# Sequence changes in a minibinder against a DUF3718 protein

The target was the DUF3718 domain-containing protein from Paraglaciecola.

Target sequence: MKNLVIASVFGFSALSATSVSAEYMDPSVEKKLVKVCAAIKSDSRVRLHMAIKRSGIKPRELAKGLVCNGYDPVTYAALNNANKTGVLMAKKLNVDYQELLAKL

Starting binder sequence: SVEELVRGSMEIFKPRLQSLPPDPREAAYNMVNVASNKLNMSDKQILAVFEVVLPHVKEVIEEGVSVEEVIKRLEEELQKALEAVQ

Backbone model:
């Protein structure tokens, strides 16, 4: 079960046995992140810029935390031969894309 | 220069405007993707160019405005948009 937030801490503080193993994501945010992943795969800088802008999430936070098919954004770009979007995402981390590719 | 970017972009856009695919957003993405890569546009330039190109592509596809009329207006608006972000 995915939970984004345990809403009532006081109501749950009776030592609830509730286990949270995954976080819930707002479906509207999920759709925007899917579009960011698709833009990375497309190797289109214009699509990626627009997808990031529409997401409302800072580019650096996407580069650090976005997961596309189980991969971080730079690895996902590399696996799809998407070198322009791969360079763009690596730049948000202040790292060299070719150096990251060498570690794959 | 802005003038060189506008000229280079229009060389890429003019032939594509003559044979647009049916989805105006996809058409604009494809056109701007090609131009931005060939002309090494910055992030700000890519965004500025896309915001100008999309409405003009819609005019051709959705409203049937002539390509010749759109070319003139697009060239003028690209100049203004790129000057504004330089």
């Amino acid at each position: 079960m995915k939970n984004l937030v345990i809403a009532s801490v006081f109501g749950f503080s009776a030592l609830s046995a509730t286990s949270v193993s995954a976080e819930y994501m707002d479906p509207s945010v999920e759709k925007k992140l899917v579009k960011v992943c698709a833009a990375i795969k497309s190797d289109s800088r214009v699509r990626l810029h627009m997808a990031i802008k529409r997401s409302g999430i800072k580019p650096r936070e996407l580069a650090k935390g976005l997961v596309c098919n189980g991969y971080d954004p730079v690895t996902y770009a590399a696996l799809n031969n998407a070198n322009k979007t791969g360079v763009l995402m690596a730049k948000k981390l202040n790292v060299d894309y070719q150096e990251l590719l060498a570690k794959l | 220069s802005v003038e060189e970017l506008v000229r280079g972009s229009m060389e890429i856009f003019k032939p594509r405007l003559q044979s647009l695919p049916p989805d105006p957003r996809e058409a604009a993405y494809n056109m701007v993707n090609v131009a931005s890569n060939k002309l090494n546009m910055s992030d700000k330039q890519i965004l500025a160019v896309f915001e100008v190109v999309l409405p003009h592509v819609k005019e051709v596809i959705e409203e049937g405005v002539s390509v010749e009329e759109v070319i003139k207006r697009l060239e003028e608006e690209l100049q203004k948009a790129l000057e504004a972000v330089q």

Every statement about binding, like every structure, came from computational prediction rather than measurement.

## Y29E

Changing Y29 to glutamate left predicted binding about the same, so the starting design remained the parent sequence. In binder helix 2, the tyrosine had rested against target V46, R47 and M50. Glutamate touched only R47, but formed a salt bridge with it, which may have offset the lost nonpolar contact.

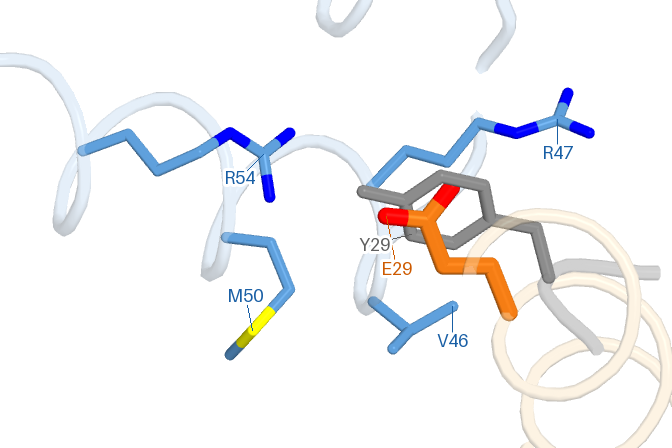
Y29E, with the old side chain gray, the new one orange, and target V46, R47, M50 and R54 blue. The close-ups each come from a single predicted structure, whose polar contacts are dashed; a bond that most other predictions lack is treated as absent in the text.

## N30D/V70A

Predicted binding improved with N30D/V70A, and this candidate became the parent sequence. In binder helix 2, aspartate turned a hydrogen bond to target R47 into a salt bridge. Position 70, in helix 4, had no lasting target contact as valine or alanine. Because the changes came together, neither could be credited alone.

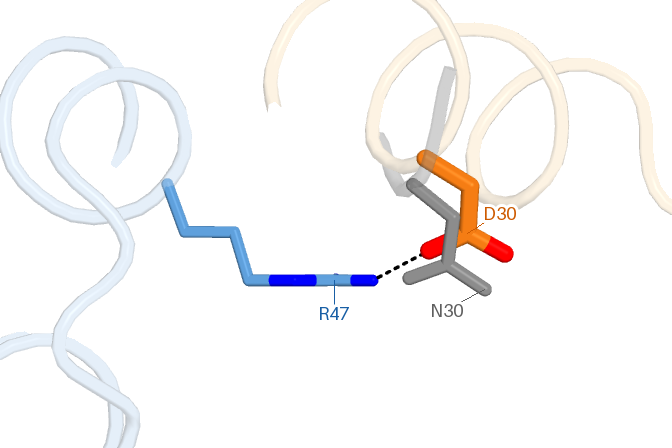
N30D beside target R47.

## N33K/D43V

N33K/D43V greatly reduced predicted binding and was not kept. Binder N33 had hydrogen-bonded to target S44, while D43, in helix 3, had hydrogen-bonded to target H49 and formed a salt bridge with K91. The candidate could not be placed reliably on the target. Adding a positive charge and removing a negative one plausibly suited this basic surface poorly.

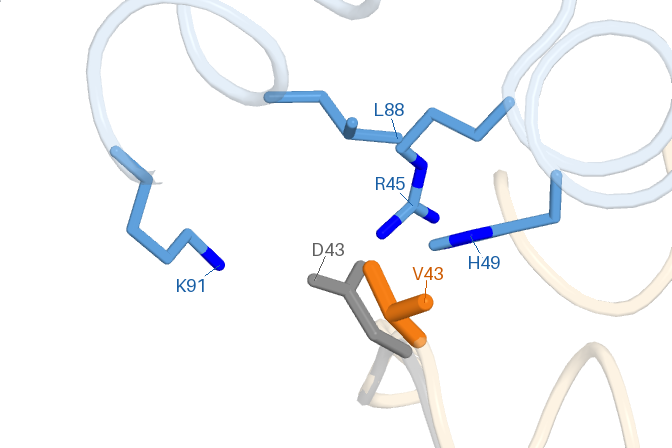
D43V laid onto the parent's pose, with target R45, H49, L88 and K91.

## Y29L

Y29L improved predicted binding and joined N30D/V70A in the parent sequence. Leucine lay against the same target residues as tyrosine: V46, R47 and M50. Elsewhere, binder R25 gained contact with target R54, and binder N37 lost its hydrogen bond to target R45. A compact aliphatic side chain may have fitted this largely nonpolar patch better than the aromatic ring.

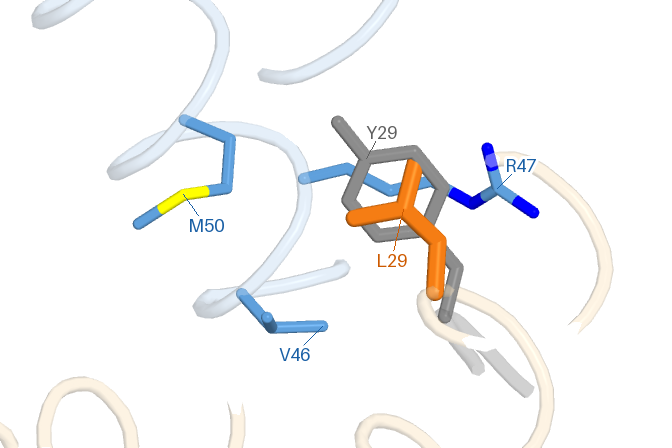
Y29L with target V46, R47 and M50.

## D43P

With D43P, predicted binding fell sharply, and the parent sequence stood. No dependable binding arrangement emerged. Proline could not reproduce aspartate's hydrogen bond to target H49 or its salt bridge with K91, and its ring may also have constrained the start of binder helix 3.

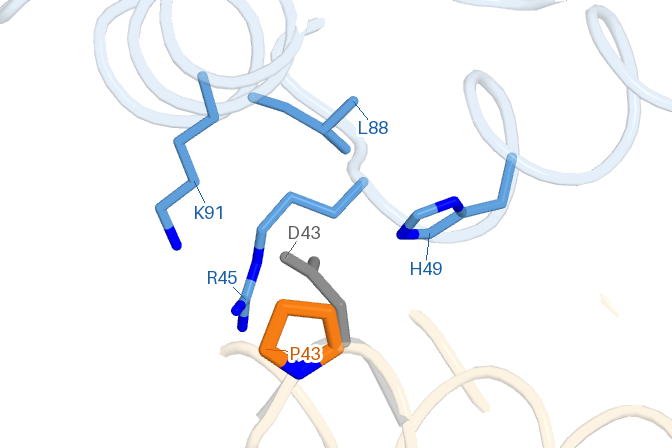
D43P overlaid on the parent's pose, near target R45, H49, L88 and K91.

## L29V

L29V caused a large reduction in predicted binding and was dropped. Valine still touched target V46 and R47 but no longer reached M50. Binder R25 and N33 also lost packing against target R54 and S44, although binder N37 and I46 gained contacts. The shorter, beta-branched side chain, less suited to a helix, may have altered how helix 2 sat on the target.

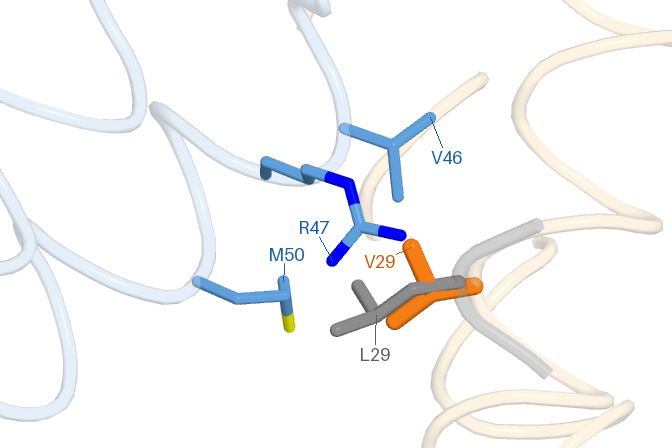
L29V with target V46, R47 and M50.

## I46Y

Predicted binding was greatly reduced by I46Y, which was not retained. In binder helix 3, isoleucine had nestled against target R45 and V46. With tyrosine, the binder's placement became uncertain, perhaps because the larger ring did not fit that space.

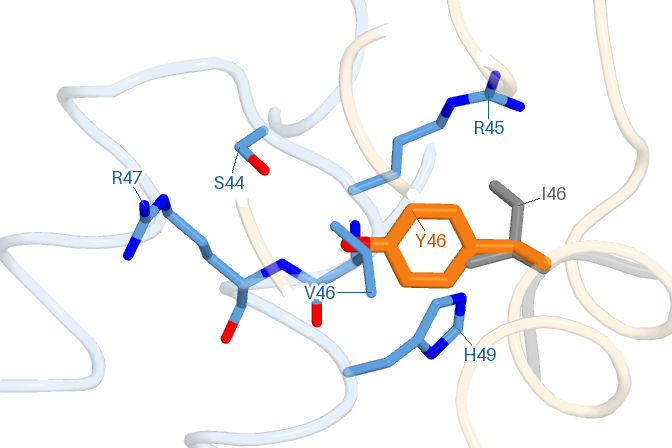
I46Y laid onto the parent's pose, with target S44, R45, V46, R47 and H49.

## D30I/D43S

The D30I/D43S candidate showed much weaker predicted binding and was set aside. It removed two binder carboxylates, one paired with target R47 and the other with target H49 and K91, and yielded no reliable complex. Lost charge complementarity was a likely cause, though the two effects could not be separated.

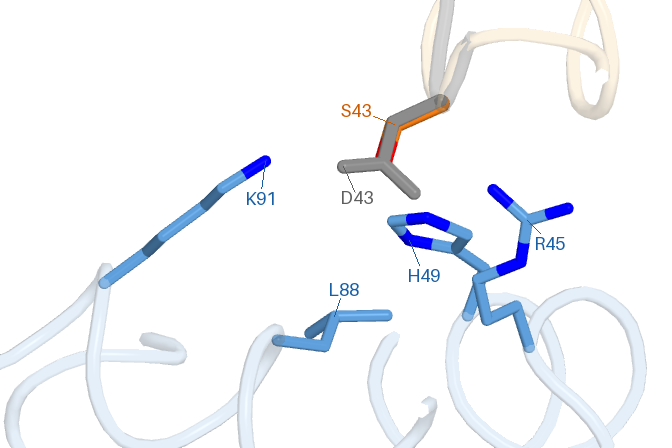
D43S overlaid on the parent's pose, beside target R45, H49, L88 and K91.

## N37Q/M41E

N37Q/M41E reduced predicted binding steeply, leaving the parent sequence in place. Binder N37, in helix 2, had leaned on target K84, and M41, in the following loop, had made a backbone hydrogen bond with target R45. Neither replacement held a steady target contact. The binder shifted, and its L29 lost touch with target M50. Either change could have been responsible.

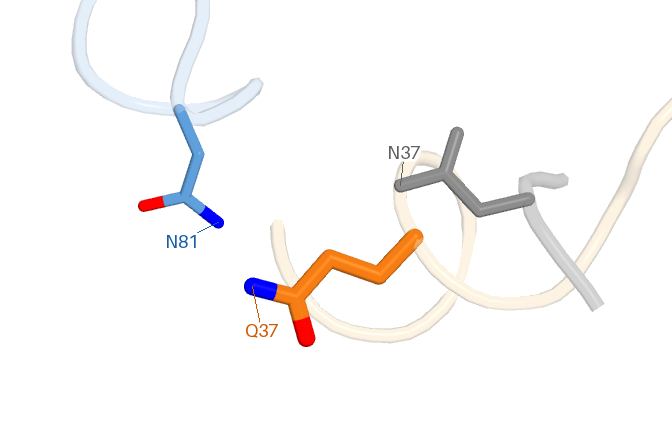
N37Q near target N81, with the old binder laid onto the new pose.

## M41D

On its own, M41D greatly reduced predicted binding and was discarded. The binder had no well-defined position on the target. Since methionine's link to target R45 was a backbone hydrogen bond, the contacts did not readily explain the loss. Methionine may have supported the loop's shape in a way that acidic side chains could not.

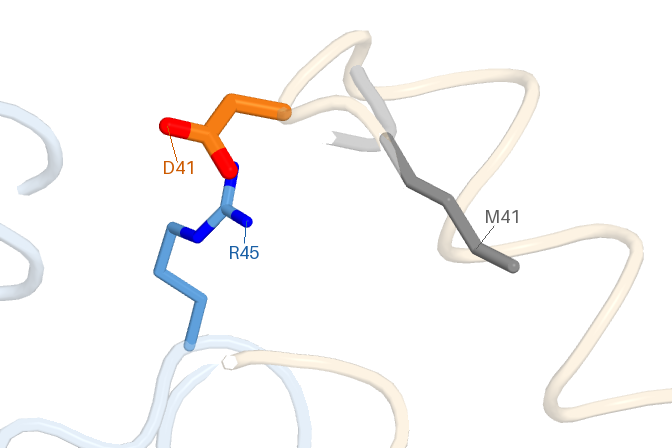
M41D laid onto the parent's pose, beside target R45.

## F50L

Predicted binding was reduced with F50L, so phenylalanine stayed. Both side chains reached from binder helix 3 to target V46 and M50, but leucine probably covered them less fully. Binder R25 and N33 also lost their packing against target R54 and S44, suggesting a wider loosening.

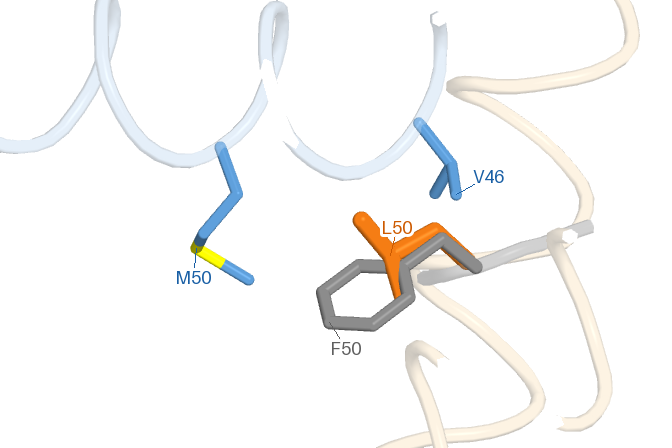
F50L with target V46 and M50.

## R25E/E51D

R25E/E51D left predicted binding essentially unchanged and was not carried forward. In binder helix 2, glutamate replaced a like-charge encounter with target R54 by a salt bridge. In helix 3, shortening E51 to aspartate broke the salt bridge with target K53. The effects might have cancelled, or both might have been small.

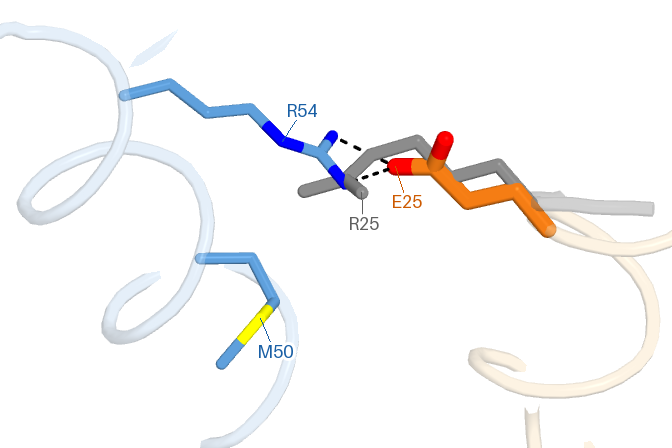
R25E, from the paired change, with target M50 and R54.

## R25E

R25E alone also made no appreciable difference to predicted binding, and the parent sequence was kept. The salt bridge to target R54 formed again, and binder N37 regained its hydrogen bond to target R45, while binder L29 lost contact with target M50. Together with the previous candidate, this suggested that neither the position 25 nor the position 51 salt bridge offered much net benefit.

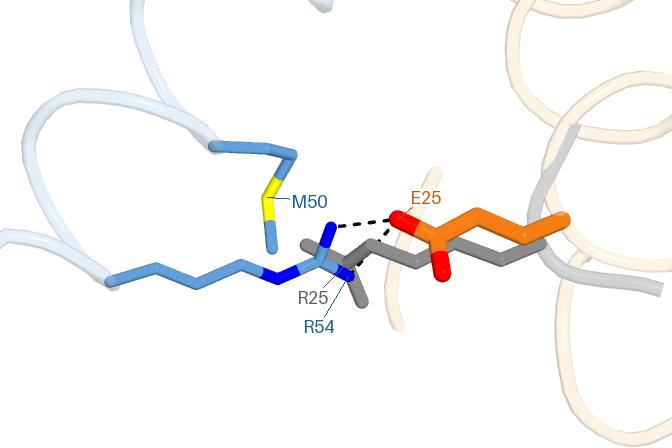
R25E alone, with target M50 and R54.

## D30N

Predicted binding held steady when D30N restored the original asparagine, and D30 stayed in the parent sequence. The salt bridge with target R47 reverted to a hydrogen bond, which apparently sufficed. The earlier gain from N30D/V70A may therefore have owed something to V70A, or the charge may have mattered more before leucine occupied position 29.

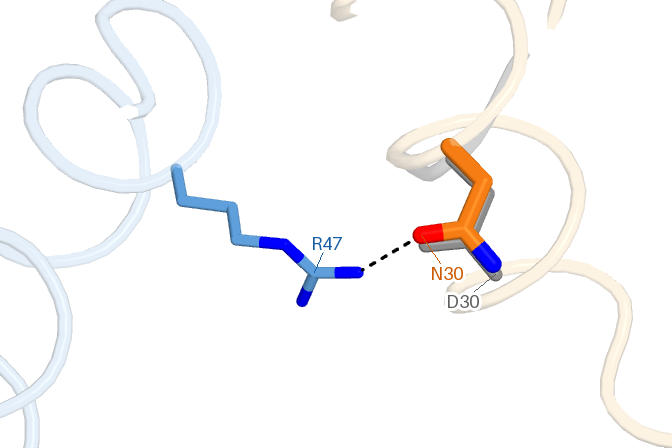
D30N beside target R47.

## L74A

L74A left predicted binding about where it was and was not adopted. Neither leucine nor alanine at this site in binder helix 4 made lasting contact with the target, consistent with a position that contributed little to the interface.

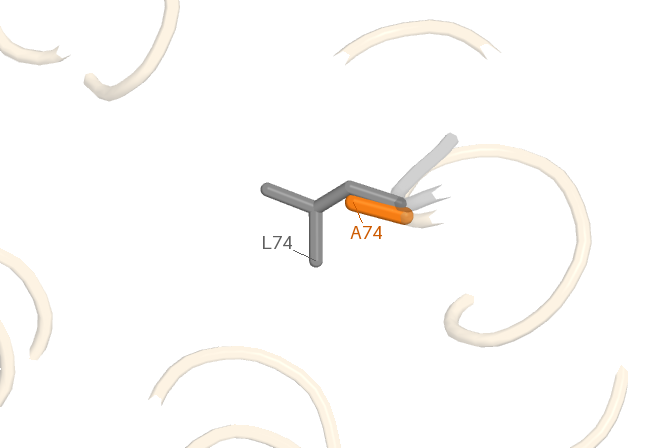
L74A, with no target residue close enough to be drawn.

## S36E/L47K

S36E/L47K reduced predicted binding and was not kept. Binder S36 had made a backbone hydrogen bond with target R45. Glutamate pressed against target S44 and R45, hydrogen-bonded to the backbone of R45 and V46, and formed a salt bridge with R45. In binder helix 3, lysine kept leucine's contact with target H49 and added M50.

Nearby, binder N37 and D43 gained polar contacts, while N33 and N37 lost packing. The added contacts did not explain the outcome, though partly burying two new charges may have cost more than it returned.

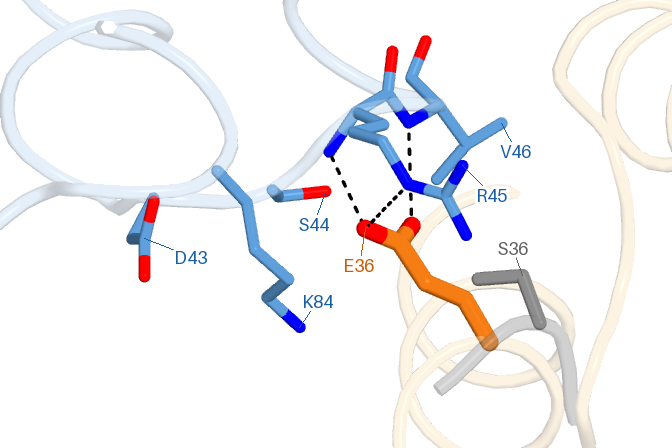
S36E among the target's D43, S44, R45, V46 and K84.

## E26L/N33L

A large drop in predicted binding followed E26L/N33L, and the candidate was set aside. These changes in binder helix 2 removed the groups that had formed a salt bridge with target R47 and a hydrogen bond with target S44. No trustworthy arrangement of the complex remained. Leucine probably left one or both polar partners unsatisfied.

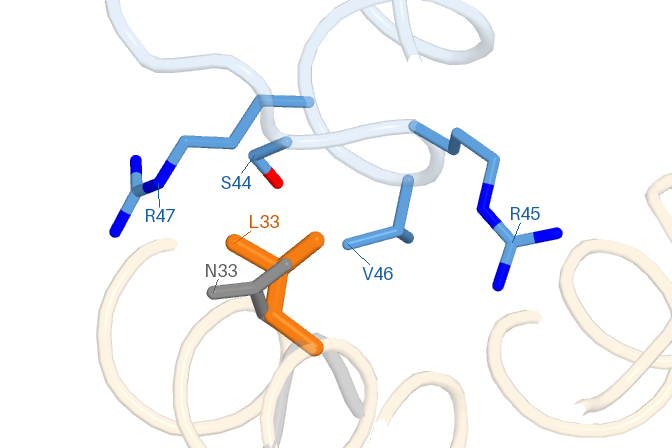
N33L overlaid on the parent's pose, with target S44, R45, V46 and R47.

## D43Y

D43Y strongly reduced predicted binding, so aspartate remained. As with every candidate that replaced binder D43, the binding geometry was uncertain. Tyrosine could hydrogen-bond but was bulky and uncharged, which suggested that target H49 and K91 favored a small, negatively charged partner.

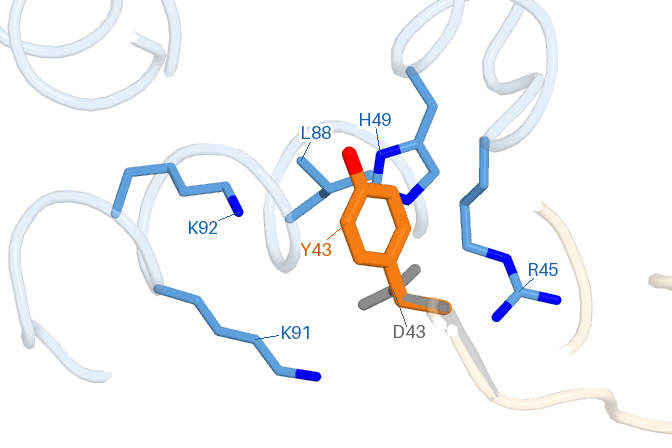
D43Y laid onto the parent's pose, with target R45, H49, L88, K91 and K92.

## E26Y

Predicted binding was far lower with E26Y, and the parent sequence stood. Glutamate had formed a salt bridge with target R47, whereas tyrosine only grazed it. Binder D30 lost its own salt bridge to R47 too, so E26 may have held that arginine in position for both.

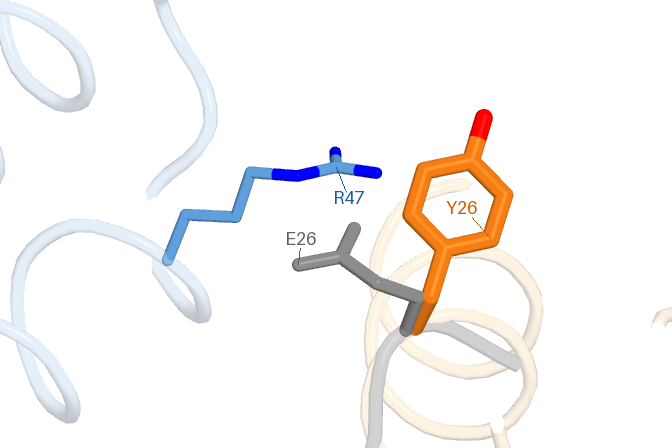
E26Y beside target R47.

## Y29L/N30D/V70A and the target's preferences

The best design overall carried Y29L/N30D/V70A. Its predicted binding was greatly improved over the start, and its interface was modelled with confidence.

Final binder sequence: SVEELVRGSMEIFKPRLQSLPPDPREAALDMVNVASNKLNMSDKQILAVFEVVLPHVKEVIEEGVSVEEAIKRLEEELQKALEAVQ

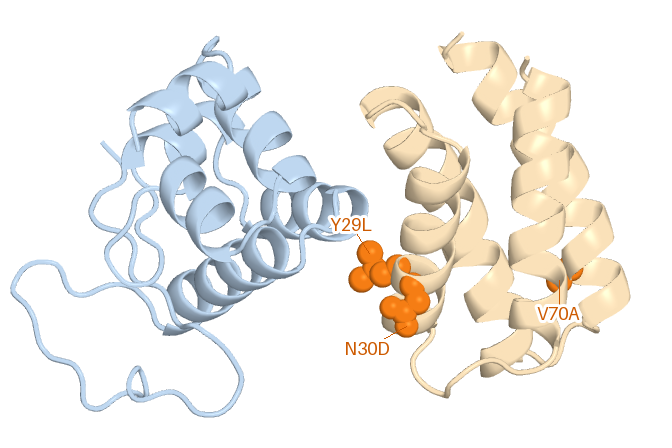
The final complex, with the target pale blue, the binder pale orange, and the side chains changed by Y29L/N30D/V70A as orange spheres.

The predictions favored a closely fitted nonpolar center, built from binder helices 2 and 3 around target V46 and M50. Leucine did best of the residues tried at binder position 29, isoleucine outperformed tyrosine at 46, and phenylalanine outperformed leucine at 50. Size and shape appeared to matter as well as hydrophobicity.

Around that center, the predictions favored acidic side chains at binder E26, facing target R47, and binder D43, facing target H49 and K91. They also favored keeping M41 in the loop. Retaining binder N33, S36, N37 and L47 was supported only by paired changes. Position 30 accepted aspartate or asparagine, and positions 25, 51 and 74 tolerated the replacements tried.

The changes to avoid, by these predictions, were removing the binder's charge at 26 or 43, placing valine at 29 or a bulky ring at 46, shrinking F50, and making 41 acidic. An extra salt bridge did not by itself ensure better predicted binding, even against this positively charged surface.